Mutating a minibinder against a Halorubrum protein

The target is a halobacterial output domain-containing protein from Halorubrum.

Target sequence: MIDEPNRTGNDDGSGTAGVVHSRYDWSETTPVEAVIEVVAVAVDREPTTLDSLSESIDTDALNEVFRSNDSGTVHEGTSVSFVFADRHVSVHASGDVFVSPVPSDE

Starting minibinder sequence: SGPAPIKIKPQFPPDATEEERLKAIEELMKLGEKLGGLTIILPPDNYKEYEDAIKKLVEEFAKEYNADVELYVNDNGELVIKVRKKDN

Modelled complex:
């Protein structure tokens, strides 16, 4: 049986069509690992076939900024966003990761 | 082939005080110094009531640390604080 992350369909009406969302515990999974996993689902590819995230963004900074919310460095509601694999990615201090299509008018 | 600096959008509780907001922004700017680059993005709801205090904080931070900090409002009305690593 296939185990898939939660998907938001085209019938949302709020403009969240094609959003893939998963929730992580940053003490157990790094933000980098989480991004790769959610993007792989969003683009329907094996994680090992994706380009290296470290070529797109500063992955050490991404993991460091979310290392601990208790340090007072980053508020729980803080987020980081970027484009990777032709997708918009949003990573939250809460553990939420959202991957959505990059908007296009044409 | 260099990776892009991360962009951080902090969130504050609705009842956060001016002092709490300014301290959080200052800590993020210090983190940008440590990491060698960081962009802080504040939506209008997060900065408008405190805009003058935030601008003063950024100016004092740049002066005290002799830091390369850029401050502007983008097309979405968001206040952007861009902390860069000194190249010189």
């Amino acid at each position: 049986m296939i185990d898939e992350p939660n998907r938001t369909g085209n019938d949302d009406g709020s403009g969240t069509a094609g959003v893939v969302h998963s929730r992580y515990d940053w003490s157990e999974t790094t933000p980098v690992e989480a991004v790769i996993e959610v993007v792989a689902v969003a683009v329907d590819r094996e994680p090992t076939t994706l380009d290296s995230l470290s070529e797109s963004i500063d992955t050490d900074a991404l993991n460091e900024v979310f290392r601990s919310n208790d340090s007072g460095t980053v508020h729980e509601g803080t987020s980081v966003s970027f484009v990777f694999a032709d997708r918009h990615v949003s990573v939250h201090a809460s553990g939420d990761v959202f991957v959505s299509p990059v908007p296009s008018d044409e | 082939s260099g990776p892009a600096p991360i962009k951080i959008k902090p969130q504050f509780p609705p009842d956060a005080t001016e002092e709490e907001r300014l301290k959080a922004i200052e800590e993020l700017m210090k983190l940008g110094e440590k990491l060698g680059g960081l962009t802080i993005i504040l939506p209008p709801d997060n900065y408008k009531e405190y805009e003058d205090a935030i601008k003063k904080l950024v100016e004092e931070f740049a002066k005290e640390y002799n830091a390369d900090v850029e401050l502007y409002v983008n097309d979405n009305g968001e206040l952007v604080i861009k902390v860069r690593k000194k190249d010189n």

All structures and binding changes described here come from a computer model's assessment of each variant, and none has been measured.

1. The binder mutations Pro3→Lys/Phe12→Ile alter two loop residues: Pro3 rests against target Ile57 and Asp58, and Phe12 grazes target His75. The mutant is predicted to bind worse, so the starting design remains the running best. Lys3 only skims target Ser56 and Asp58, Ile12 finds no lasting partner, and binder Ala4 loses its backbone hydrogen bond to Asp58. The rigid proline may help seat this end of the binder.

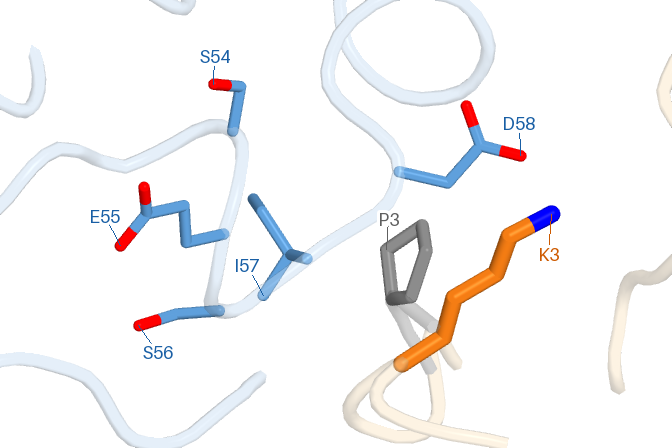
Pro3→Lys near target Ser56, Ile57 and Asp58, with the old side chain gray, the new one orange and target residues blue. Throughout, dashed lines are the polar contacts of just the one model drawn; the text counts only contacts that most of the models share.

2. Pro3→Asp/Ala4→Phe replaces the same proline and its loop neighbor, whose backbone hydrogen-bonds to target Ser56 and Asp58. The result is a predicted loss, and the pair is dropped. The binder shifts: Asp3 has no stable contact, Phe4 lies against target Val83 and Val102, and binder Ile6 trades target Ala61, Val65 and Val80 for Phe82. Repulsion from Asp58, the bulk of the new ring, or both could displace the loop.

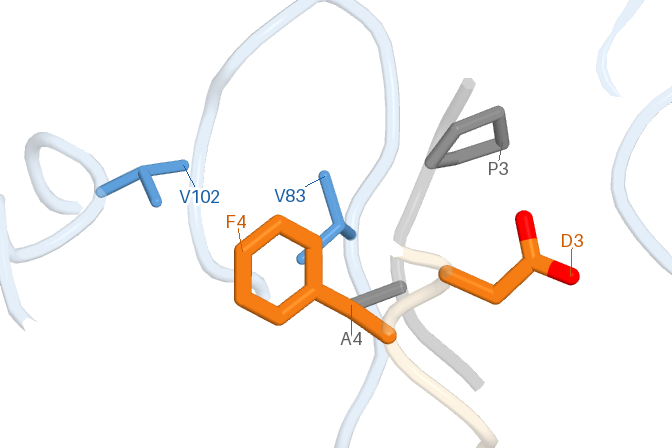
Pro3→Asp/Ala4→Phe with target Val83 and Val102, the old binder laid onto the new pose.

3. Ala4→Pro/Lys7→Phe changes that hydrogen-bonded alanine and a lysine on the binder's first strand that brushes target Ser79, Val80 and Ser81. This mutant is a poorer predicted binder and is set aside. Phe7 gains a backbone hydrogen bond to Ser81, but Pro4 merely leans on target Ser56, without alanine's backbone bonds. Proline has no amide hydrogen and restricts the backbone, which plausibly spoils that pairing.

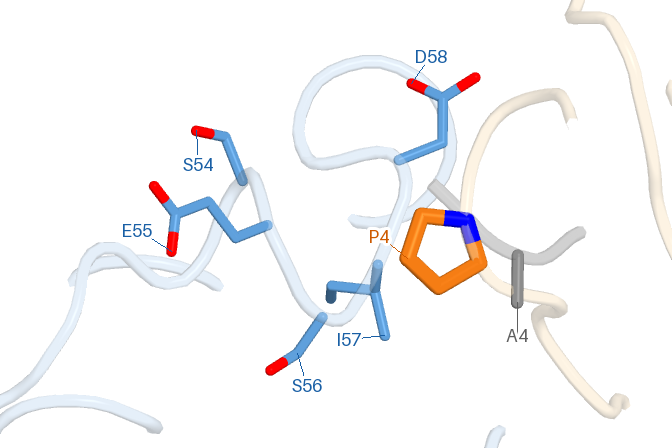
Ala4→Pro beside target Ser56, Ile57 and Asp58.

4. Ala4→Leu/Leu28→Asn enlarges the alanine paired with target Ser56 and Asp58 and replaces a leucine on the binder's first helix that has no consistent target contact. Predicted binding falls sharply, and neither mutation is kept. The model cannot place the binder reliably, so contacts offer no explanation. Crowding in the loop or a less stable helix is possible.

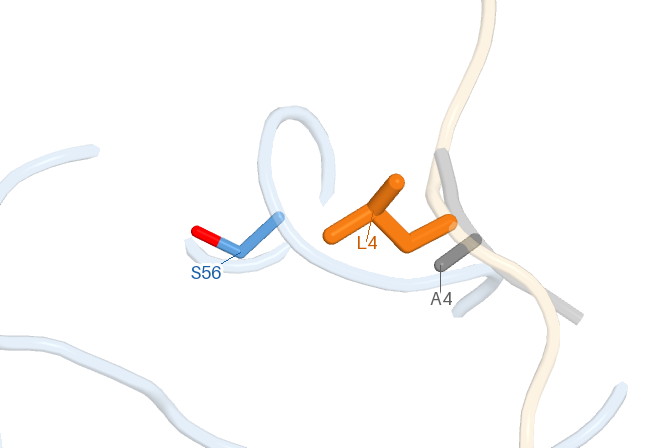
Ala4→Leu next to target Ser56.

5. Ile6→Val/Glu27→Ser shortens a strand residue lying against target Ala61, Val65 and Val80, and removes a helix glutamate with no regular target partner. The pair is predicted to diminish binding and is discarded. In a shifted pose, Val6 meets target Ile57, while binder Pro3 loses its packing there and binder Ala4 loses its bond to target Asp58. New contacts, including a backbone bond from binder Lys7 to target Ser81, apparently do not compensate.

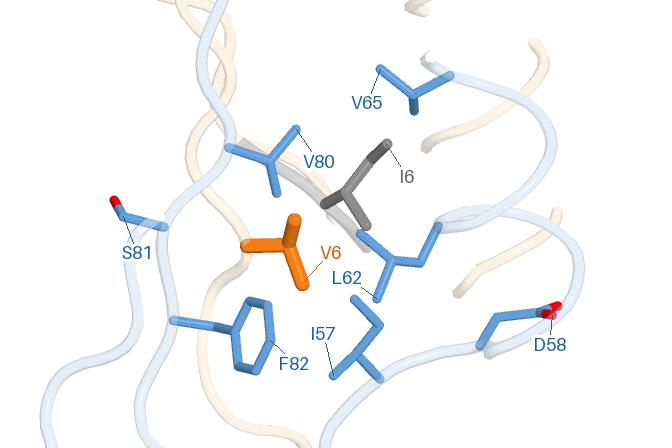
Ile6→Val among target Ile57, Leu62, Val65 and Val80.

6. Leu28→Tyr/Leu35→Phe puts two aromatic rings on the binder's helix, where Leu28 makes no lasting target contact and Leu35 sits against target Ala61 and Glu64. Together they are predicted to boost binding, and this mutant becomes the running best. Tyr28 reaches target Val65 and Thr73, and Phe35 adds target Asp60 to the leucine's partners. The larger side chains probably cover surface that leucine cannot reach, though their separate contributions are unknown.

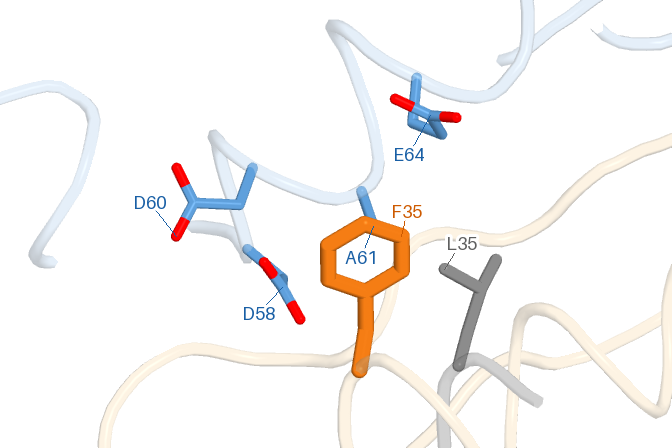
Leu35→Phe facing target Asp60, Ala61 and Glu64.

7. Lys9→Arg/Phe35→Thr alters a strand residue whose backbone pairs with target Ser79, along with the ring covering target Asp60, Ala61 and Glu64. Binding is predicted to worsen, leaving the running best unchanged. Arg9 preserves the backbone bond, while Thr35 contacts target Asp58 and Ala61. Since arginine also preserves the charge, the likelier cause is the exchange of a broad ring for a small, branched side chain less suited to a helix.

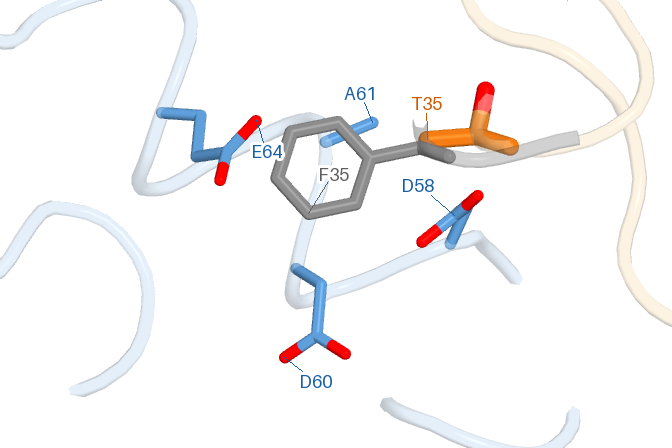
Phe35→Thr with target Asp58, Asp60, Ala61 and Glu64.

8. Lys9→Gln/Glu27→Gln neutralizes the lysine paired with target Ser79 and a helix glutamate that just reaches target Thr73. The mutant shows a predicted loss and is not retained. Gln9 keeps the backbone bond and adds another hydrogen bond to Ser79, while Gln27 grazes target Ser71. These contacts do not explain the loss, but they show that an extra hydrogen bond need not improve a prediction.

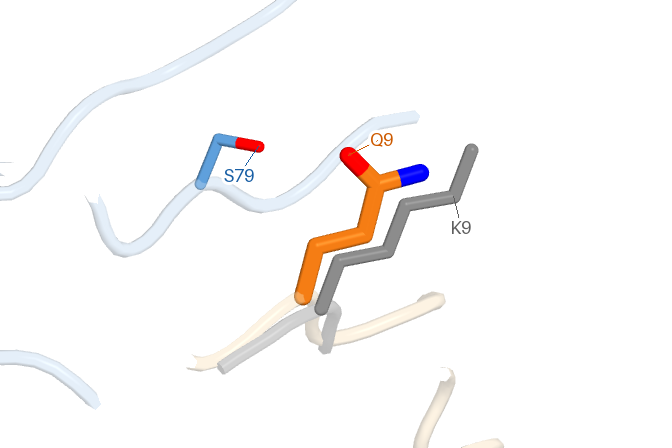
Lys9→Gln beside target Ser79.

9. Lys9→His/Gln11→Pro changes the same lysine and a loop glutamine that lies on target Gly77 and hydrogen-bonds through its backbone to target Thr78. A large predicted loss follows, and the running best stands. His9 keeps its backbone pairing and adds contacts along target Ser79 to Ser81. Pro11 touches Gly77 and Thr78 but lacks the backbone bond, and binder Ile8 leaves target Val80. Proline may distort the end of the strand pairing, although histidine could share responsibility.

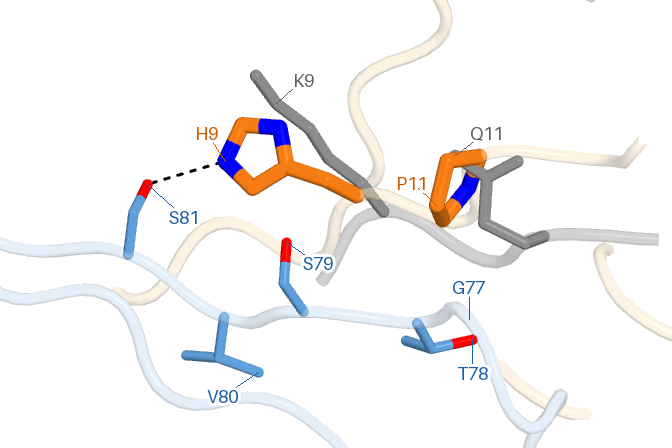
Lys9→His/Gln11→Pro along target residues Gly77 to Ser81.

10. Tyr28→Leu/Phe35→Gly removes the helix rings that meet target Val65 and Thr73 and target Asp60, Ala61 and Glu64, respectively. This is a poorer predicted binder, so both rings stay. Leu28 has no persistent contact, Gly35 scarcely reaches target Asp58, and the salt bridge from binder Lys34 to Glu64 disappears. A new backbone hydrogen bond from binder Gly36 to Asp58 seems too little to replace the lost packing.

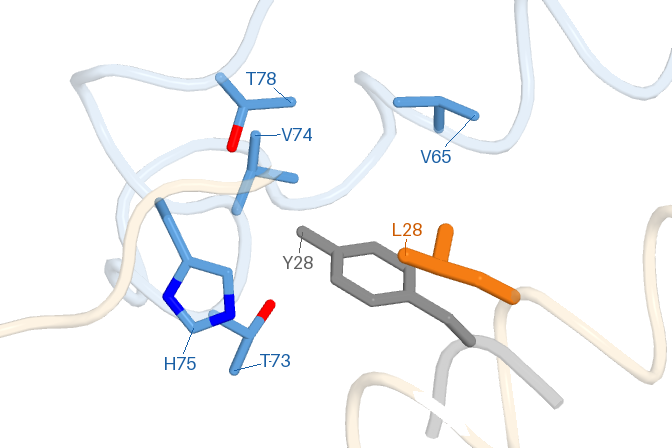
Tyr28→Leu near target Val65, Thr73, His75 and Thr78.

11. Ile6→Val/Lys9→Asn shortens two strand residues: Ile6 contacts target Ala61, Leu62, Val65 and Val80, and Lys9 pairs with target Ser79. The outcome is a predicted gain, and both mutations enter the running best. The binder shifts, placing Val6 against target Ile57 while Asn9 keeps the backbone pairing. Binder Glu27 and Tyr28 now hydrogen-bond to target His75, against which the tyrosine also packs. Val6 accompanies a loss in mutant 5, so its effect probably depends on context: here Glu27 and Tyr28 are available to support a shifted pose, and Asn9 may also contribute.

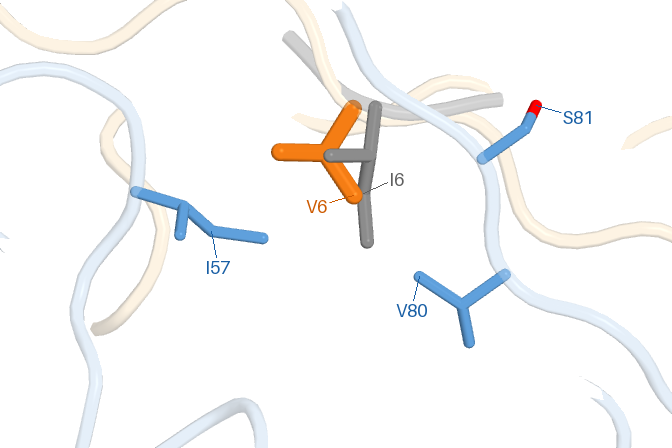
Ile6→Val with target Ile57, Val80 and Ser81, the old binder laid onto the new pose.

12. Ile8→Thr/Phe12→Ile replaces a strand residue resting on target Val80 and a loop ring that now lies against target Val74. The mutant is predicted to bind far worse and is dropped. No dependable arrangement of the complex emerges, so new contacts cannot be assigned. A polar hydroxyl at position 8 and a smaller side chain at 12 may weaken both hydrophobic patches at once.

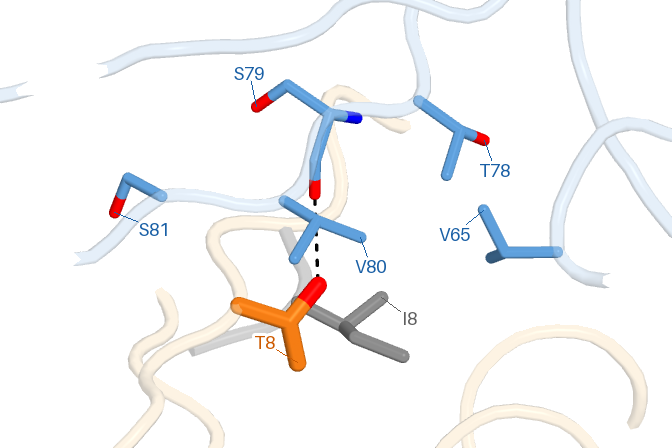
Ile8→Thr near target Val65, Thr78 and Val80.

13. Ala24→Tyr/Phe35→Met alters the helix, where Ala24 skims target Val74 and His75 and Phe35 now nestles against target Ile57, Ala61 and Leu62. The pair is predicted to diminish binding greatly, and neither is kept. The binder moves, leaving Tyr24 in faint contact with target Thr73 and Met35 on target Ala61 and Glu64. Binder Phe12 and Pro13 release Val74, and binder Glu27 loses its bond to His75. Either mutation could drive this move, whose losses seem to outweigh new contacts with target Thr78.

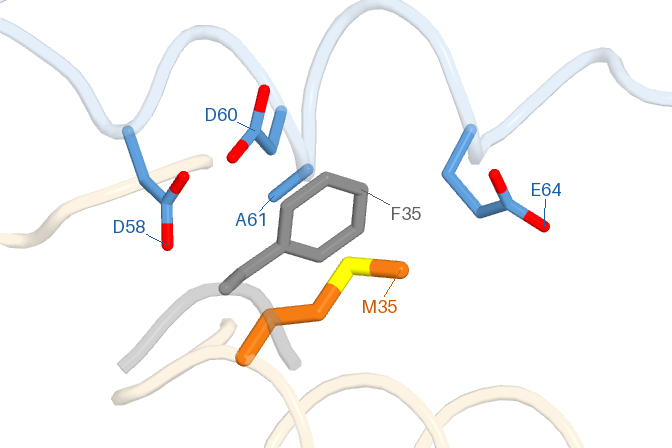
Phe35→Met with target Asp60, Ala61 and Glu64, the old binder laid onto the new pose.

14. Ala16→Ile/Lys34→Met changes a loop alanine at the fringe of target Val74 and a helix lysine that touches target Ala61 and forms a salt bridge with target Glu64. Predicted binding declines, and the running best holds. Ile16 only brushes target His75, while Met34 retains Ala61 but cannot pair with the carboxylate. The missing positive charge is a plausible cause, though it is not tested alone.

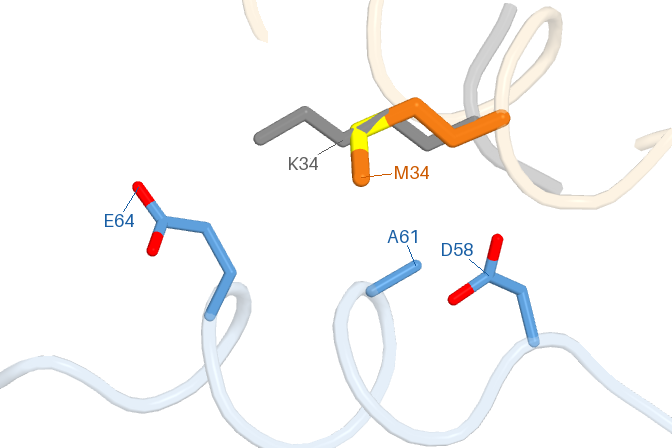
Lys34→Met opposite target Asp58, Ala61 and Glu64.

15. Pro5→Tyr/Tyr28→Asn replaces a loop proline lightly touching target Ser81 and Phe82, and the tyrosine that both packs against and hydrogen-bonds to target His75 and Thr78. The mutant is a far poorer predicted binder and is set aside. Its placement on the target is uncertain. Asparagine is probably too short for tyrosine's double role, and Asn28 also accompanies an uncertain pose in mutant 4, but each case includes a second mutation.

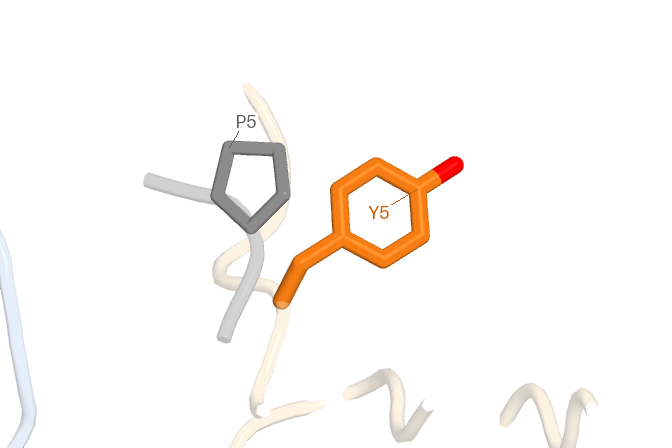
Pro5→Tyr, with the mutant laid onto the earlier design's pose and no target residue close enough to draw.

16. Ala16→Leu/Phe35→Tyr enlarges the alanine grazing target Val74 and adds a hydroxyl to the ring seated on target Ile57, Ala61 and Leu62. The predicted loss is large, so neither carries forward. In an altered pose, Leu16 meets target His75 and Tyr35 lies over target Asp60, Ala61 and Glu64. Binder Phe12 and Pro13 again leave Val74, and binder Glu27 loses its His75 bond. The hydroxyl may suit the nonpolar site poorly, or the leucine may push the loop away.

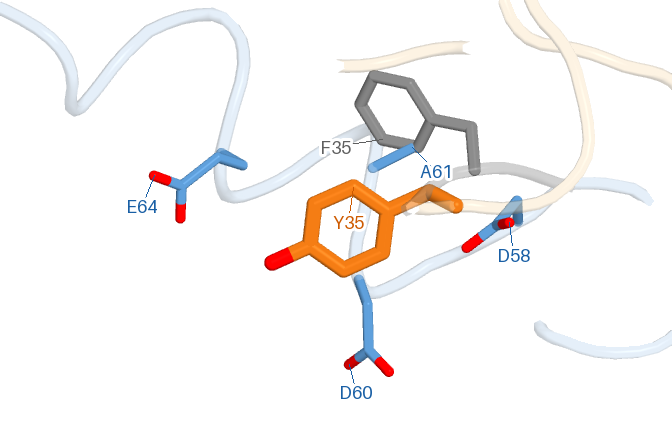
Phe35→Tyr with target Asp60, Ala61 and Glu64, the old binder laid onto the new pose.

17. Lys7→Arg/Pro10→Tyr changes a strand residue now backbone-paired with target Ser81 and a loop proline in light contact with target Gly77 and Thr78. The mutant is predicted to bind much worse and is discarded. Arg7 maintains the pairing and Tyr10 lies against target His75 and Thr78, but binder Phe12 and Pro13 lose target Val74, and binder Glu27 no longer bonds to His75. Replacing proline with a bulky ring probably rearranges the loop.

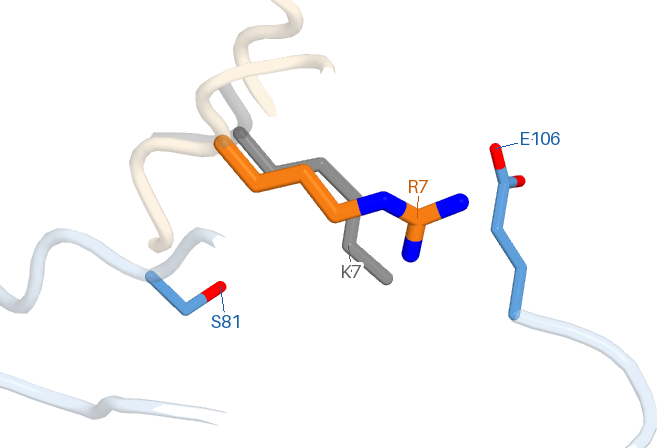
Lys7→Arg near target Ser81 and Glu106.

18. Lys7→Phe/Gln11→Asn replaces the lysine paired with target Ser81 and the loop glutamine resting on target Gly77. The mutant is a better predicted binder and becomes the running best. Phe7 keeps the backbone pairing, and Asn11 adds a hydrogen bond to the Gly77 backbone. Binder Pro10 gains backbone hydrogen bonding with target Thr78 and binder Glu20 meets target Val74, although binder Phe35 leaves target Ile57. The shorter amide may let the loop settle closer. The contribution of Phe7, also present in the poorer mutant 3, is unresolved.

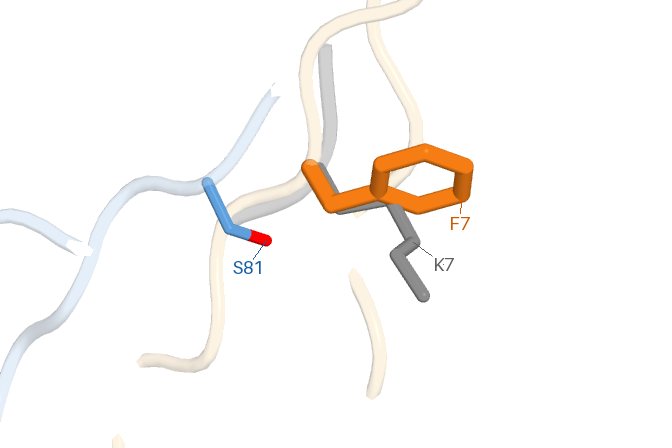
Lys7→Phe beside target Ser81.

Mutant 18 is the best design overall and is predicted to bind far better than the start. It carries Ile6→Val/Lys7→Phe/Lys9→Asn/Gln11→Asn/Leu28→Tyr/Leu35→Phe.

Final minibinder sequence: SGPAPVFINPNFPPDATEEERLKAIEEYMKLGEKFGGLTIILPPDNYKEYEDAIKKLVEEFAKEYNADVELYVNDNGELVIKVRKKDN

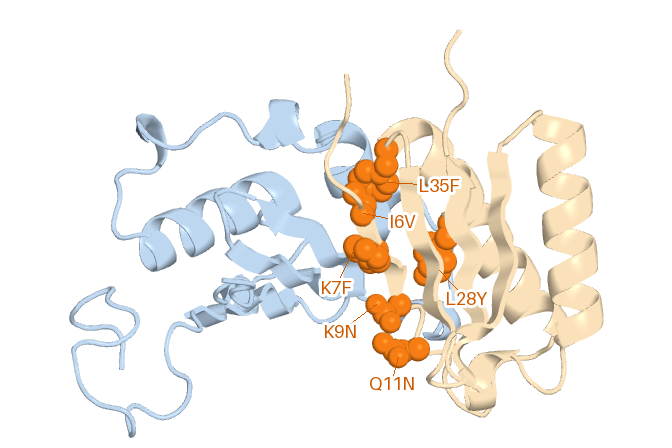
The whole final complex, with the target pale blue, the binder pale orange and side chains that differ from the start as orange spheres.

The predictions favor a binder that pairs a strand with the target's strand and lays a helix alongside it. Binder positions 7 and 9 bond to target Ser81 and Ser79 through the backbone, so their side chain preferences are less clear, though the best design has phenylalanine and asparagine. Hydrophobic Ile8 covers target Val80. In the flanking loops, the favored residues are a small Ala4 at target Ser56, Pro10 and a short polar Asn11 at target Thr78 and Gly77, and nonpolar Phe12 and Pro13 at target Val74. Val6 is favored only in the company of Asn9, Glu27 and the helix rings.

On the helix, the predictions favor Glu27 as a hydrogen-bond partner for target His75, Tyr28 with both ring and hydroxyl for target His75 and Thr78, hydrophobic Leu31 on target Val65, positive Lys34 opposite target Glu64, and nonpolar, aromatic Phe35 on target Ala61 and Leu62. They disfavor mutants that replace those rings, put proline at binder position 4 or 11, make position 8 polar, or add bulk at 4, 10, 16 or 24. Because every mutant carries two mutations, these preferences are inferences. The most consistent warning is that giving up the contacts with target Val74 and His75 accompanies a large predicted loss, even when new contacts form elsewhere.